The target was an Lrp/AsnC ligand binding domain-containing protein from the Terrabacteria group, possibly just one domain of it.

Target sequence: MISAVILIEAEPSAIADLAERIVEIDRVSEVYSVTGEFDLVVMVRVNKHEDLADVVTGSIARLDGIRRTHSMVAFRSYRDADFAWDFD

Starting antibody Fv, with heavy (HC) and light (LC) chains each numbered sequentially: VH: QVQLVQSGAEVKKPGASVKVSCKASGYTFGNYLINWVRQATGQGLEWMGGMNFDSGDTGYAQKFQGRVTMTTNTAISTAYMELSSLRSEDTAVYYCVRLKVVKVSGSLIFLLGPWGQGTLVTVSS VL: QSVLTQPPSASGTPGQRVTISCSGSSSNAEGQSVSWYQQLPGTAPKLLIYSNNRRKSGVPDRFSGSKSGTSASLAIGGLQSEDEADYYCAANIGEYSLAAVFGGGTRLTVL

Predicted starting complex, target first:
């Protein structure tokens, strides 16, 4: 399992629509709208490094309204998932 | 993109067991949650349970506790649902479906799909 | 336990707007996210709406969802003959729960 952080700079008018489309991309686990230099922070999880390129170049980069992306491959993750099977 | 392909239709007698397979393809094995949902003829959808491919963690609906077992073979990207002590009311189409969980600005979004094509299990005496 | 109640049937004529309700019963009034599925005869369900009101990509914009309190609604505007199907709402039993519950389904007839 490989995790990556994708920082996206987007056209201001496109940010909300991009976030909604990115949520539906396979391998995307988290999406944040942020302040600062970038507009969106996207967490991606894949099995192999070449799958990461497919997500970034084949899925994310093809969306309208992206000015640039900055990808960072994670060495380690420090938190488990916030959900569980819960069957009262 | 993920595709889920299920095993073929089964005919069983009461008291038997059935094991339905669900093969995932599309380059994403692990980090998937697989749910099983069944539908008797002319009836609604009924959630049976689910599992995490990576950890093997499972959760079963109370109605099926003790009769259902969900397992994986990660080497071939395949999930299995086994239902034992079959009764005629277990006659249904059984679906596997991917559950995607996405955290969006602190909230969780749950997406069911894509669905397998369904496996008809007929229990008749 | 969580129960989602839908009317068993609905109908409309081409071009009309039809609304299908989904009422939740909840002991803690949880803010359940509701999703909607279309099932054409003989096929697997297809996701239409998730997160109460977000349209899945590729779904026509005449489909819309809304939620107020424990009540959710699917609206189909500009009704077409191919919209004749069964429609299910679904929700997770808690905000952080992976367990789901489906409504009983609504059979939509296009007259």

All structures and effects on binding described here were computed, and none was measured.

The first variant combined HC G59I with LC K56N, and predicted affinity fell. HC Gly59 in CDR-H2 had only grazed the target's Trp85 and Phe87, while LC Lys56 in CDR-L2 had lain against Glu24 on a target helix and formed a salt bridge with it. Asparagine is shorter and uncharged, so that pairing was a plausible casualty, but the variant could not be placed reliably on the target. The starting design remained the reference.

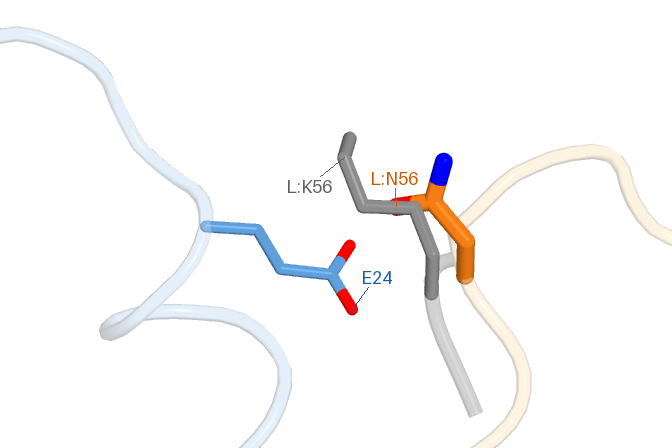
LC K56N beside target Glu24, with the old side chain in gray, the new one in orange and the target in blue. Only one of the repeated predictions is pictured each time, with dashes for its possible hydrogen bonds; the text counts only contacts that most of the models share.

HC N31Q, in CDR-H1, left predicted affinity about where it was. The asparagine had hardly reached the target's Met1 and Arg45. The longer glutamine rested against Arg45 and hydrogen bonded to its backbone, but these additions brought no clear benefit.

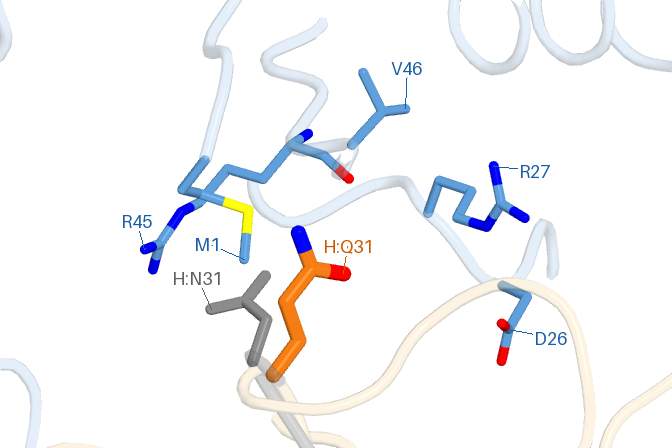
HC N31Q with target Met1, Asp26, Arg27, Arg45 and Val46.

With HC F29S and HC K103E together, predicted affinity fell. HC Phe29 had hydrogen bonded to target Asn47 through its backbone. HC Lys103 in CDR-H3 had paired backbone to backbone with the target strand at Ser29 and Val31, leaned on Glu30 and formed a salt bridge with Asp82. A glutamate among those acids would probably be repelled, although no dependable pose emerged and the loss of the phenylalanine may also have mattered.

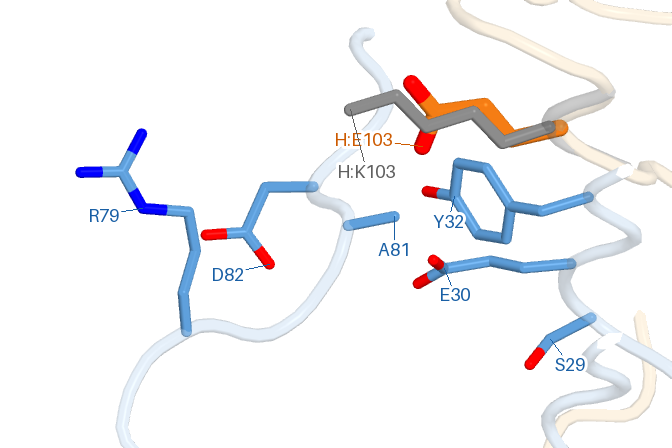
HC K103E with target Ser29, Glu30, Tyr32, Arg79 and Asp82.

Pairing HC G59F with LC A99I made little difference to predicted affinity. LC Ala99 in CDR-L3 had sat against target Phe87, but the pose shifted and neither larger side chain found a lasting contact. LC Tyr96 picked up Phe87, while HC Trp47 lost the target's Trp85 and Phe87, and HC Val101 lost Phe83. The added bulk seemed to rearrange this aromatic patch without improving it.

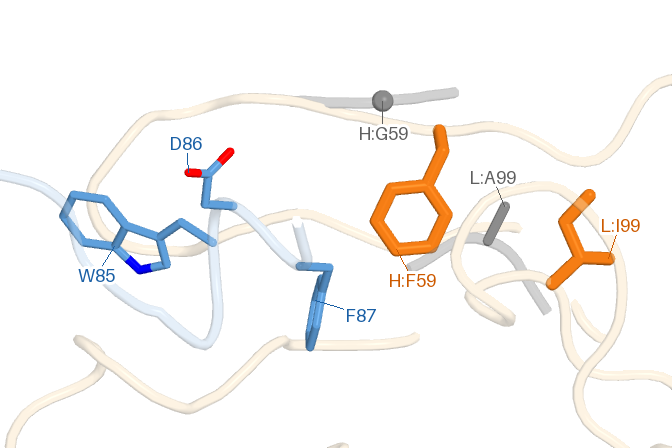
LC A99I and HC G59F with target Trp85, Asp86 and Phe87.

HC T58S plus LC K56N lowered predicted affinity. At HC position 58 in CDR-H2, serine stayed as marginal to target Trp85 as threonine had been. LC Asn56 gave up the salt bridge and nearly all contact with target Glu24, which made it the likelier cause. New packing between HC Phe29 and target Asn47 did not compensate.

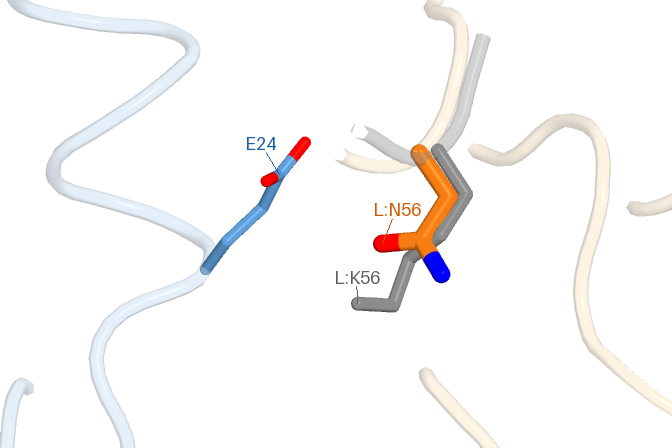
LC K56N next to target Glu24.

For HC L33I with LC L98I, predicted affinity held steady. HC position 33 in CDR-H1 remained at the fringe of target Trp85. In CDR-L3, LC Ile98 kept the leucine's hydrophobic contacts with the target's Phe83 and Trp85 but lost the packing and backbone hydrogen bond at Ala84. HC Trp47 also slipped off Trp85, yet these losses had no evident cost.

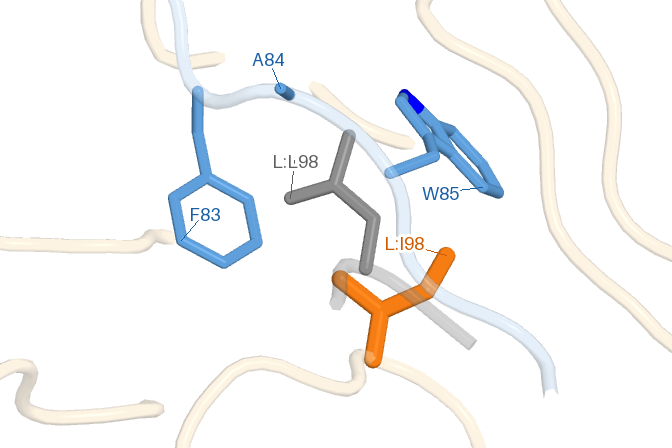
LC L98I with target Phe83, Ala84 and Trp85.

The variant carrying HC G50Y and LC Y96F also showed no real change in predicted affinity. HC Gly50 in CDR-H2 had skimmed target Trp85, and tyrosine found no stable partner there. In CDR-L3, LC Tyr96 had rested on target Asp82 and made a backbone hydrogen bond with Ala84, whereas phenylalanine only brushed Trp85 and Phe87. The pose moved, costing HC Trp47 its aromatic partners and HC Lys103 its salt bridge. In possible compensation, HC Val101 reached target Trp85 and the backbone of LC Arg55 bonded to target Arg21.

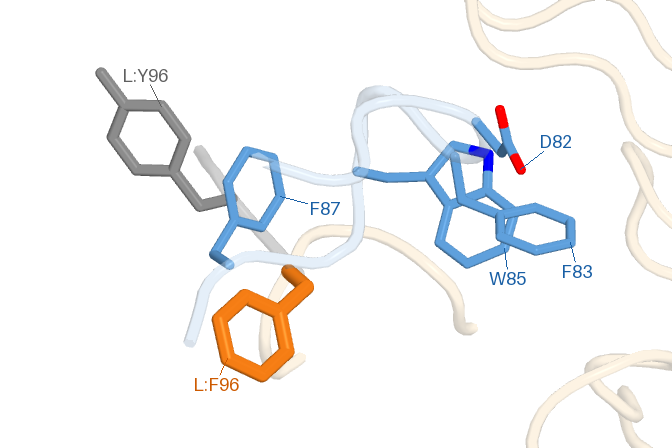
LC Y96F with target Asp82, Phe83, Trp85 and Phe87.

HC Y32L together with LC Y96I raised predicted affinity, and this variant became the reference. Neither new side chain did much directly: HC Leu32 in CDR-H1 lost the tyrosine's faint contact with target Asp26, and LC Ile96 merely approached Ala84. The HC Lys103 salt bridge and the LC Leu98 backbone bond disappeared too. However, the backbone of HC Val2 bonded to target Asp26, and HC Thr28 settled against target Val46. The smaller residues may have let the heavy chain seat better, but neither could be credited alone.

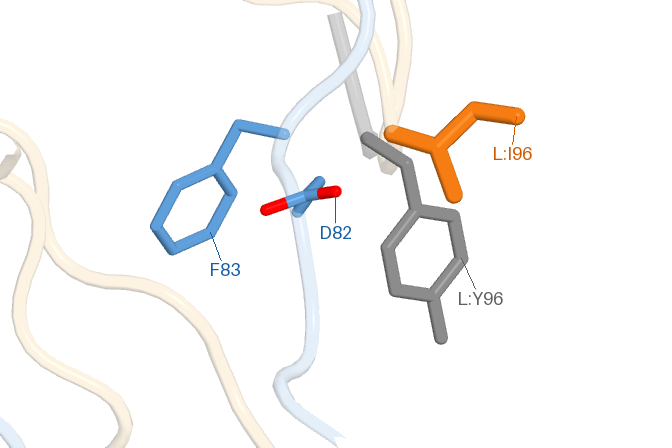
LC Y96I with target Asp82 and Phe83.

When HC K103R and LC A99I were added, predicted affinity rose, and both were carried forward. Arginine kept the positive charge, the backbone pairing with the target's Ser29 and Val31, and the contact with Glu30. LC Ile99 lay against target Trp85, where the alanine had met Phe87. In CDR-H3, HC Val102 gained target Glu30 and HC Ile109 gained Val23, though HC Ser105 lost its bond to Val31. LC Leu98 recovered its bond to target Ala84. Since LC A99I had brought no gain alongside HC G59F, any benefit from it apparently depended on context.

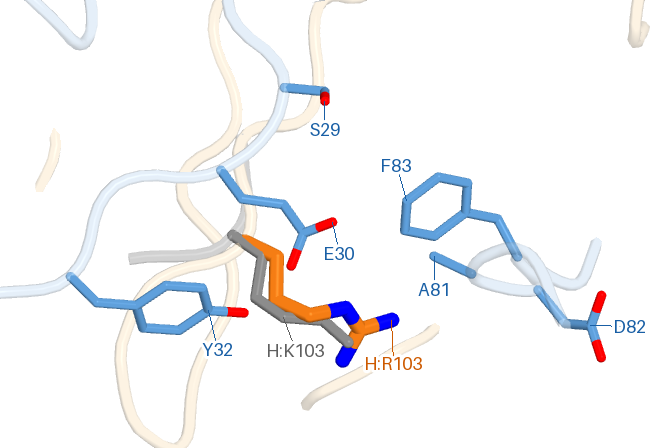
HC K103R with target Ser29, Glu30, Tyr32, Asp82 and Phe83.

LC I96L on its own was neutral for predicted affinity. Both isomers made only glancing contact with target Ala84, suggesting that side-chain branching mattered little here. The isoleucine stayed.

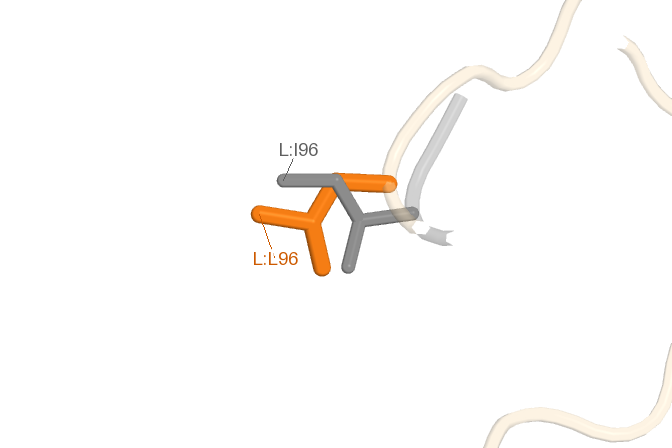
LC I96L, with no target residue near enough to be drawn.

After the single replacement HC N52S in CDR-H2, predicted affinity fell. Serine formed a hydrogen bond with target Trp85, which the asparagine had scarcely touched. But HC Tyr27 lost its backbone bond to target Asn47, and HC Thr28 lost both Met1 and its bond to the Arg45 backbone. The asparagine may have helped position neighboring CDR-H1, a role worth more than the new bond.

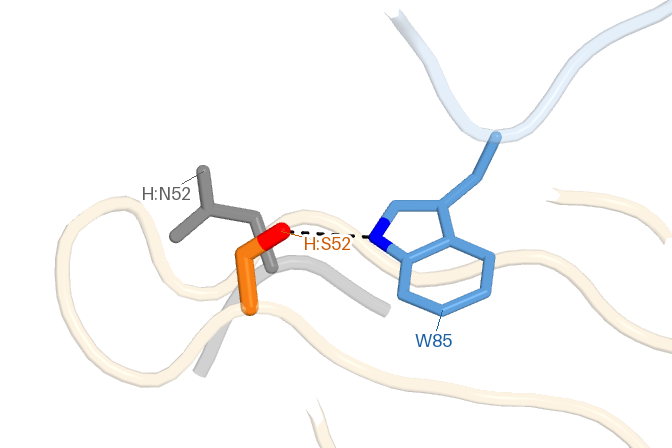
HC N52S beside target Trp85.

Combining HC T28I with LC K56L left predicted affinity essentially unchanged. Lacking a hydroxyl, HC Ile28 made no hydrogen bond to the target's Arg45 backbone, but it still lay against Met1 and Arg45 and exchanged Val46 for Arg27. HC Lys100 gained a bond to the backbone of target Val28. LC Leu56 lost the salt bridge yet, unlike asparagine, stayed snug against target Glu24. This suggested that reaching Glu24 might matter more than carrying a charge.

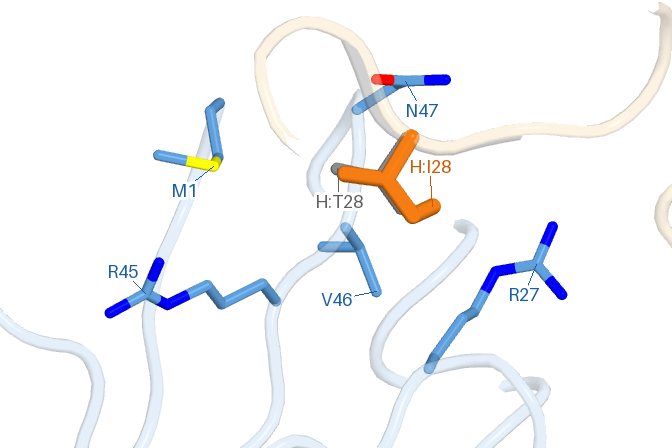
HC T28I with target Met1, Arg27, Arg45, Val46 and Asn47.

HC G50E with LC K56N sent predicted affinity sharply down. LC Asn56 again all but let go of target Glu24, and HC Glu50 found no steady partner. Nearby hydrophobic contacts gave way, HC Trp47 losing target Trp85 and HC Val101 losing Phe83, while HC Val102 left Glu30. Backbone bonds gained by HC Gly26 and HC Ser105 did not make up for this. As tyrosine had been tolerated at HC position 50, a charge beside the aromatic patch may have compounded the loss at Glu24.

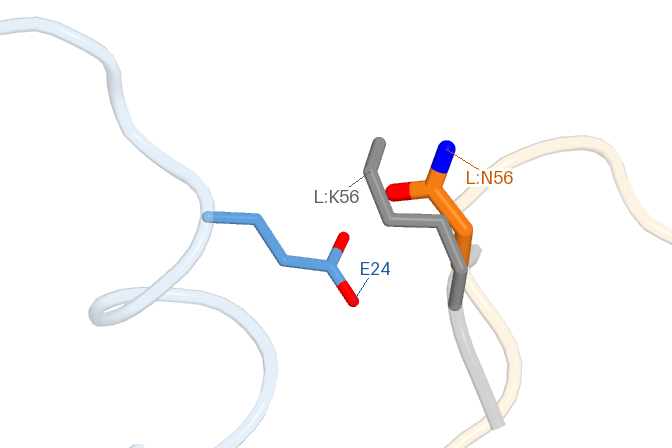
LC K56N and its target neighbor Glu24.

With HC N31D alone, predicted affinity rose, making this variant the reference. Aspartate is about the size of asparagine, but it turned a marginal contact with target Arg45 into a salt bridge. Neutral glutamine had reached the same arginine without benefit, so the negative charge was probably what counted.

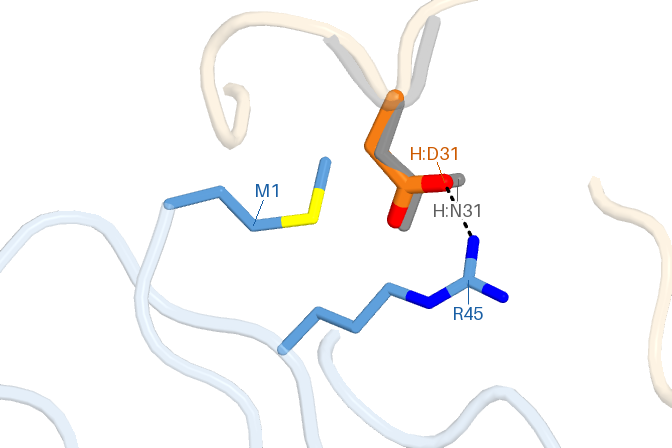
HC N31D with target Met1 and Arg45.

The replacements HC L33G and HC D57N reduced predicted affinity. In CDR-H2, HC Asn57 touched and hydrogen bonded to target Asp86, an acid that the original aspartate would have tended to repel. Glycine, however, removed the contact that HC Leu33 was by then making with target Trp85. HC Trp47 moved from the target's Trp85 to Phe87, HC Val101 moved from Phe83 to Trp85, and the HC Asp31 salt bridge broke. The missing leucine plausibly unsettled the surrounding packing.

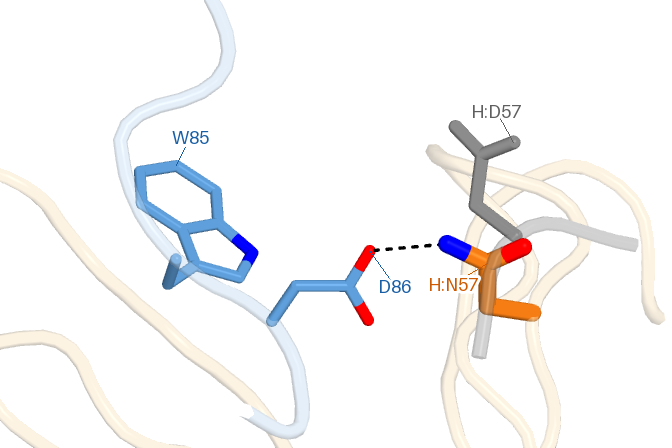
HC D57N with target Trp85 and Asp86.

HC K100G and HC I109P, both in CDR-H3, caused a steep fall in predicted affinity. HC Lys100 had hydrogen bonded to the backbone of the target's Val23 and Ile25 and rested on Asp26, an arrangement well suited to a positive side chain at the end of a helix. HC Ile109 had covered Val23. Glycine has no side chain to offer and proline could distort the loop, but without a trustworthy pose these explanations remained tentative.

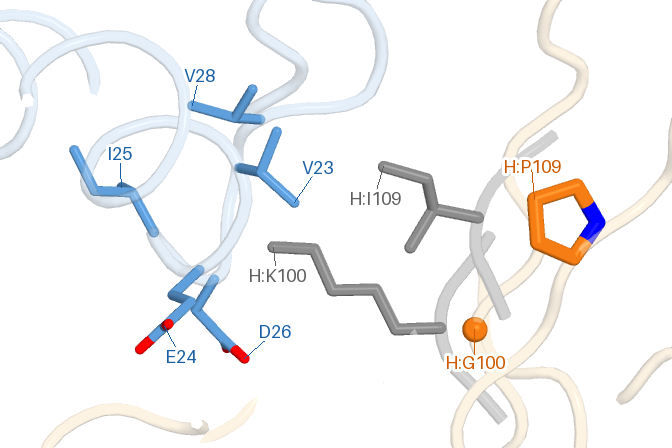
HC K100G and HC I109P laid onto the reference pose, with target Val23, Glu24, Ile25, Asp26 and Val28.

The best design overall carried HC N31D, Y32L and K103R with LC Y96I and A99I. Its predicted affinity was far above that of the start, and its interface was modelled with confidence.

Final sequence: VH: QVQLVQSGAEVKKPGASVKVSCKASGYTFGDLLINWVRQATGQGLEWMGGMNFDSGDTGYAQKFQGRVTMTTNTAISTAYMELSSLRSEDTAVYYCVRLKVVRVSGSLIFLLGPWGQGTLVTVSS VL: QSVLTQPPSASGTPGQRVTISCSGSSSNAEGQSVSWYQQLPGTAPKLLIYSNNRRKSGVPDRFSGSKSGTSASLAIGGLQSEDEADYYCAANIGEISLIAVFGGGTRLTVL

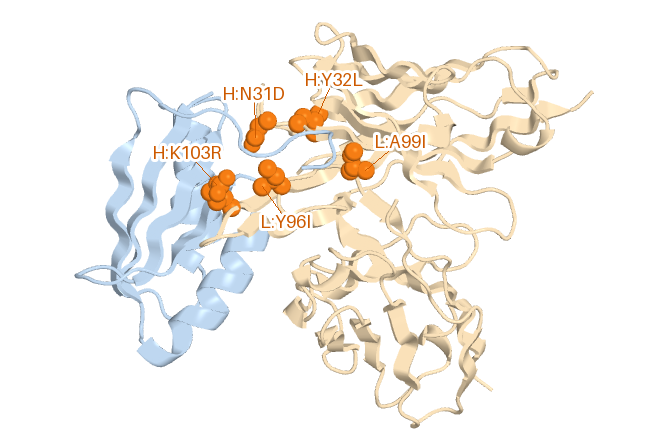
The final complex, with the target in pale blue, the binder in pale orange and the side chains that differ from the start as orange spheres.

Taken together, the predictions favored positive side chains facing the target's acids: HC Arg98 and HC Lys100 at Asp26, and HC Arg103 at Glu30 and Asp82, with its backbone paired to the target strand. The Asp82 salt bridge was present in the final model, despite target Arg79 lying close by. Target Glu24 was served by LC Tyr50, LC Ser57 and a side chain at LC 56 long enough to lie against it, while target Arg45 favored aspartate at HC 31. Hydrophobic residues carried the rest, with HC Val102 and Ile109 on target Val23, and HC Leu33, Trp47, Val101 and Leu108 joining LC Ile93, Ile96, Leu98 and Ile99 around the target's Phe83, Trp85 and Phe87.

The clearest single replacement to avoid was serine at HC 52. On the weaker evidence of paired replacements, the predictions also disfavored asparagine at LC 56, glutamate at HC 50 or 103, serine at HC 29, glycine at HC 33 or 100, and proline at HC 109.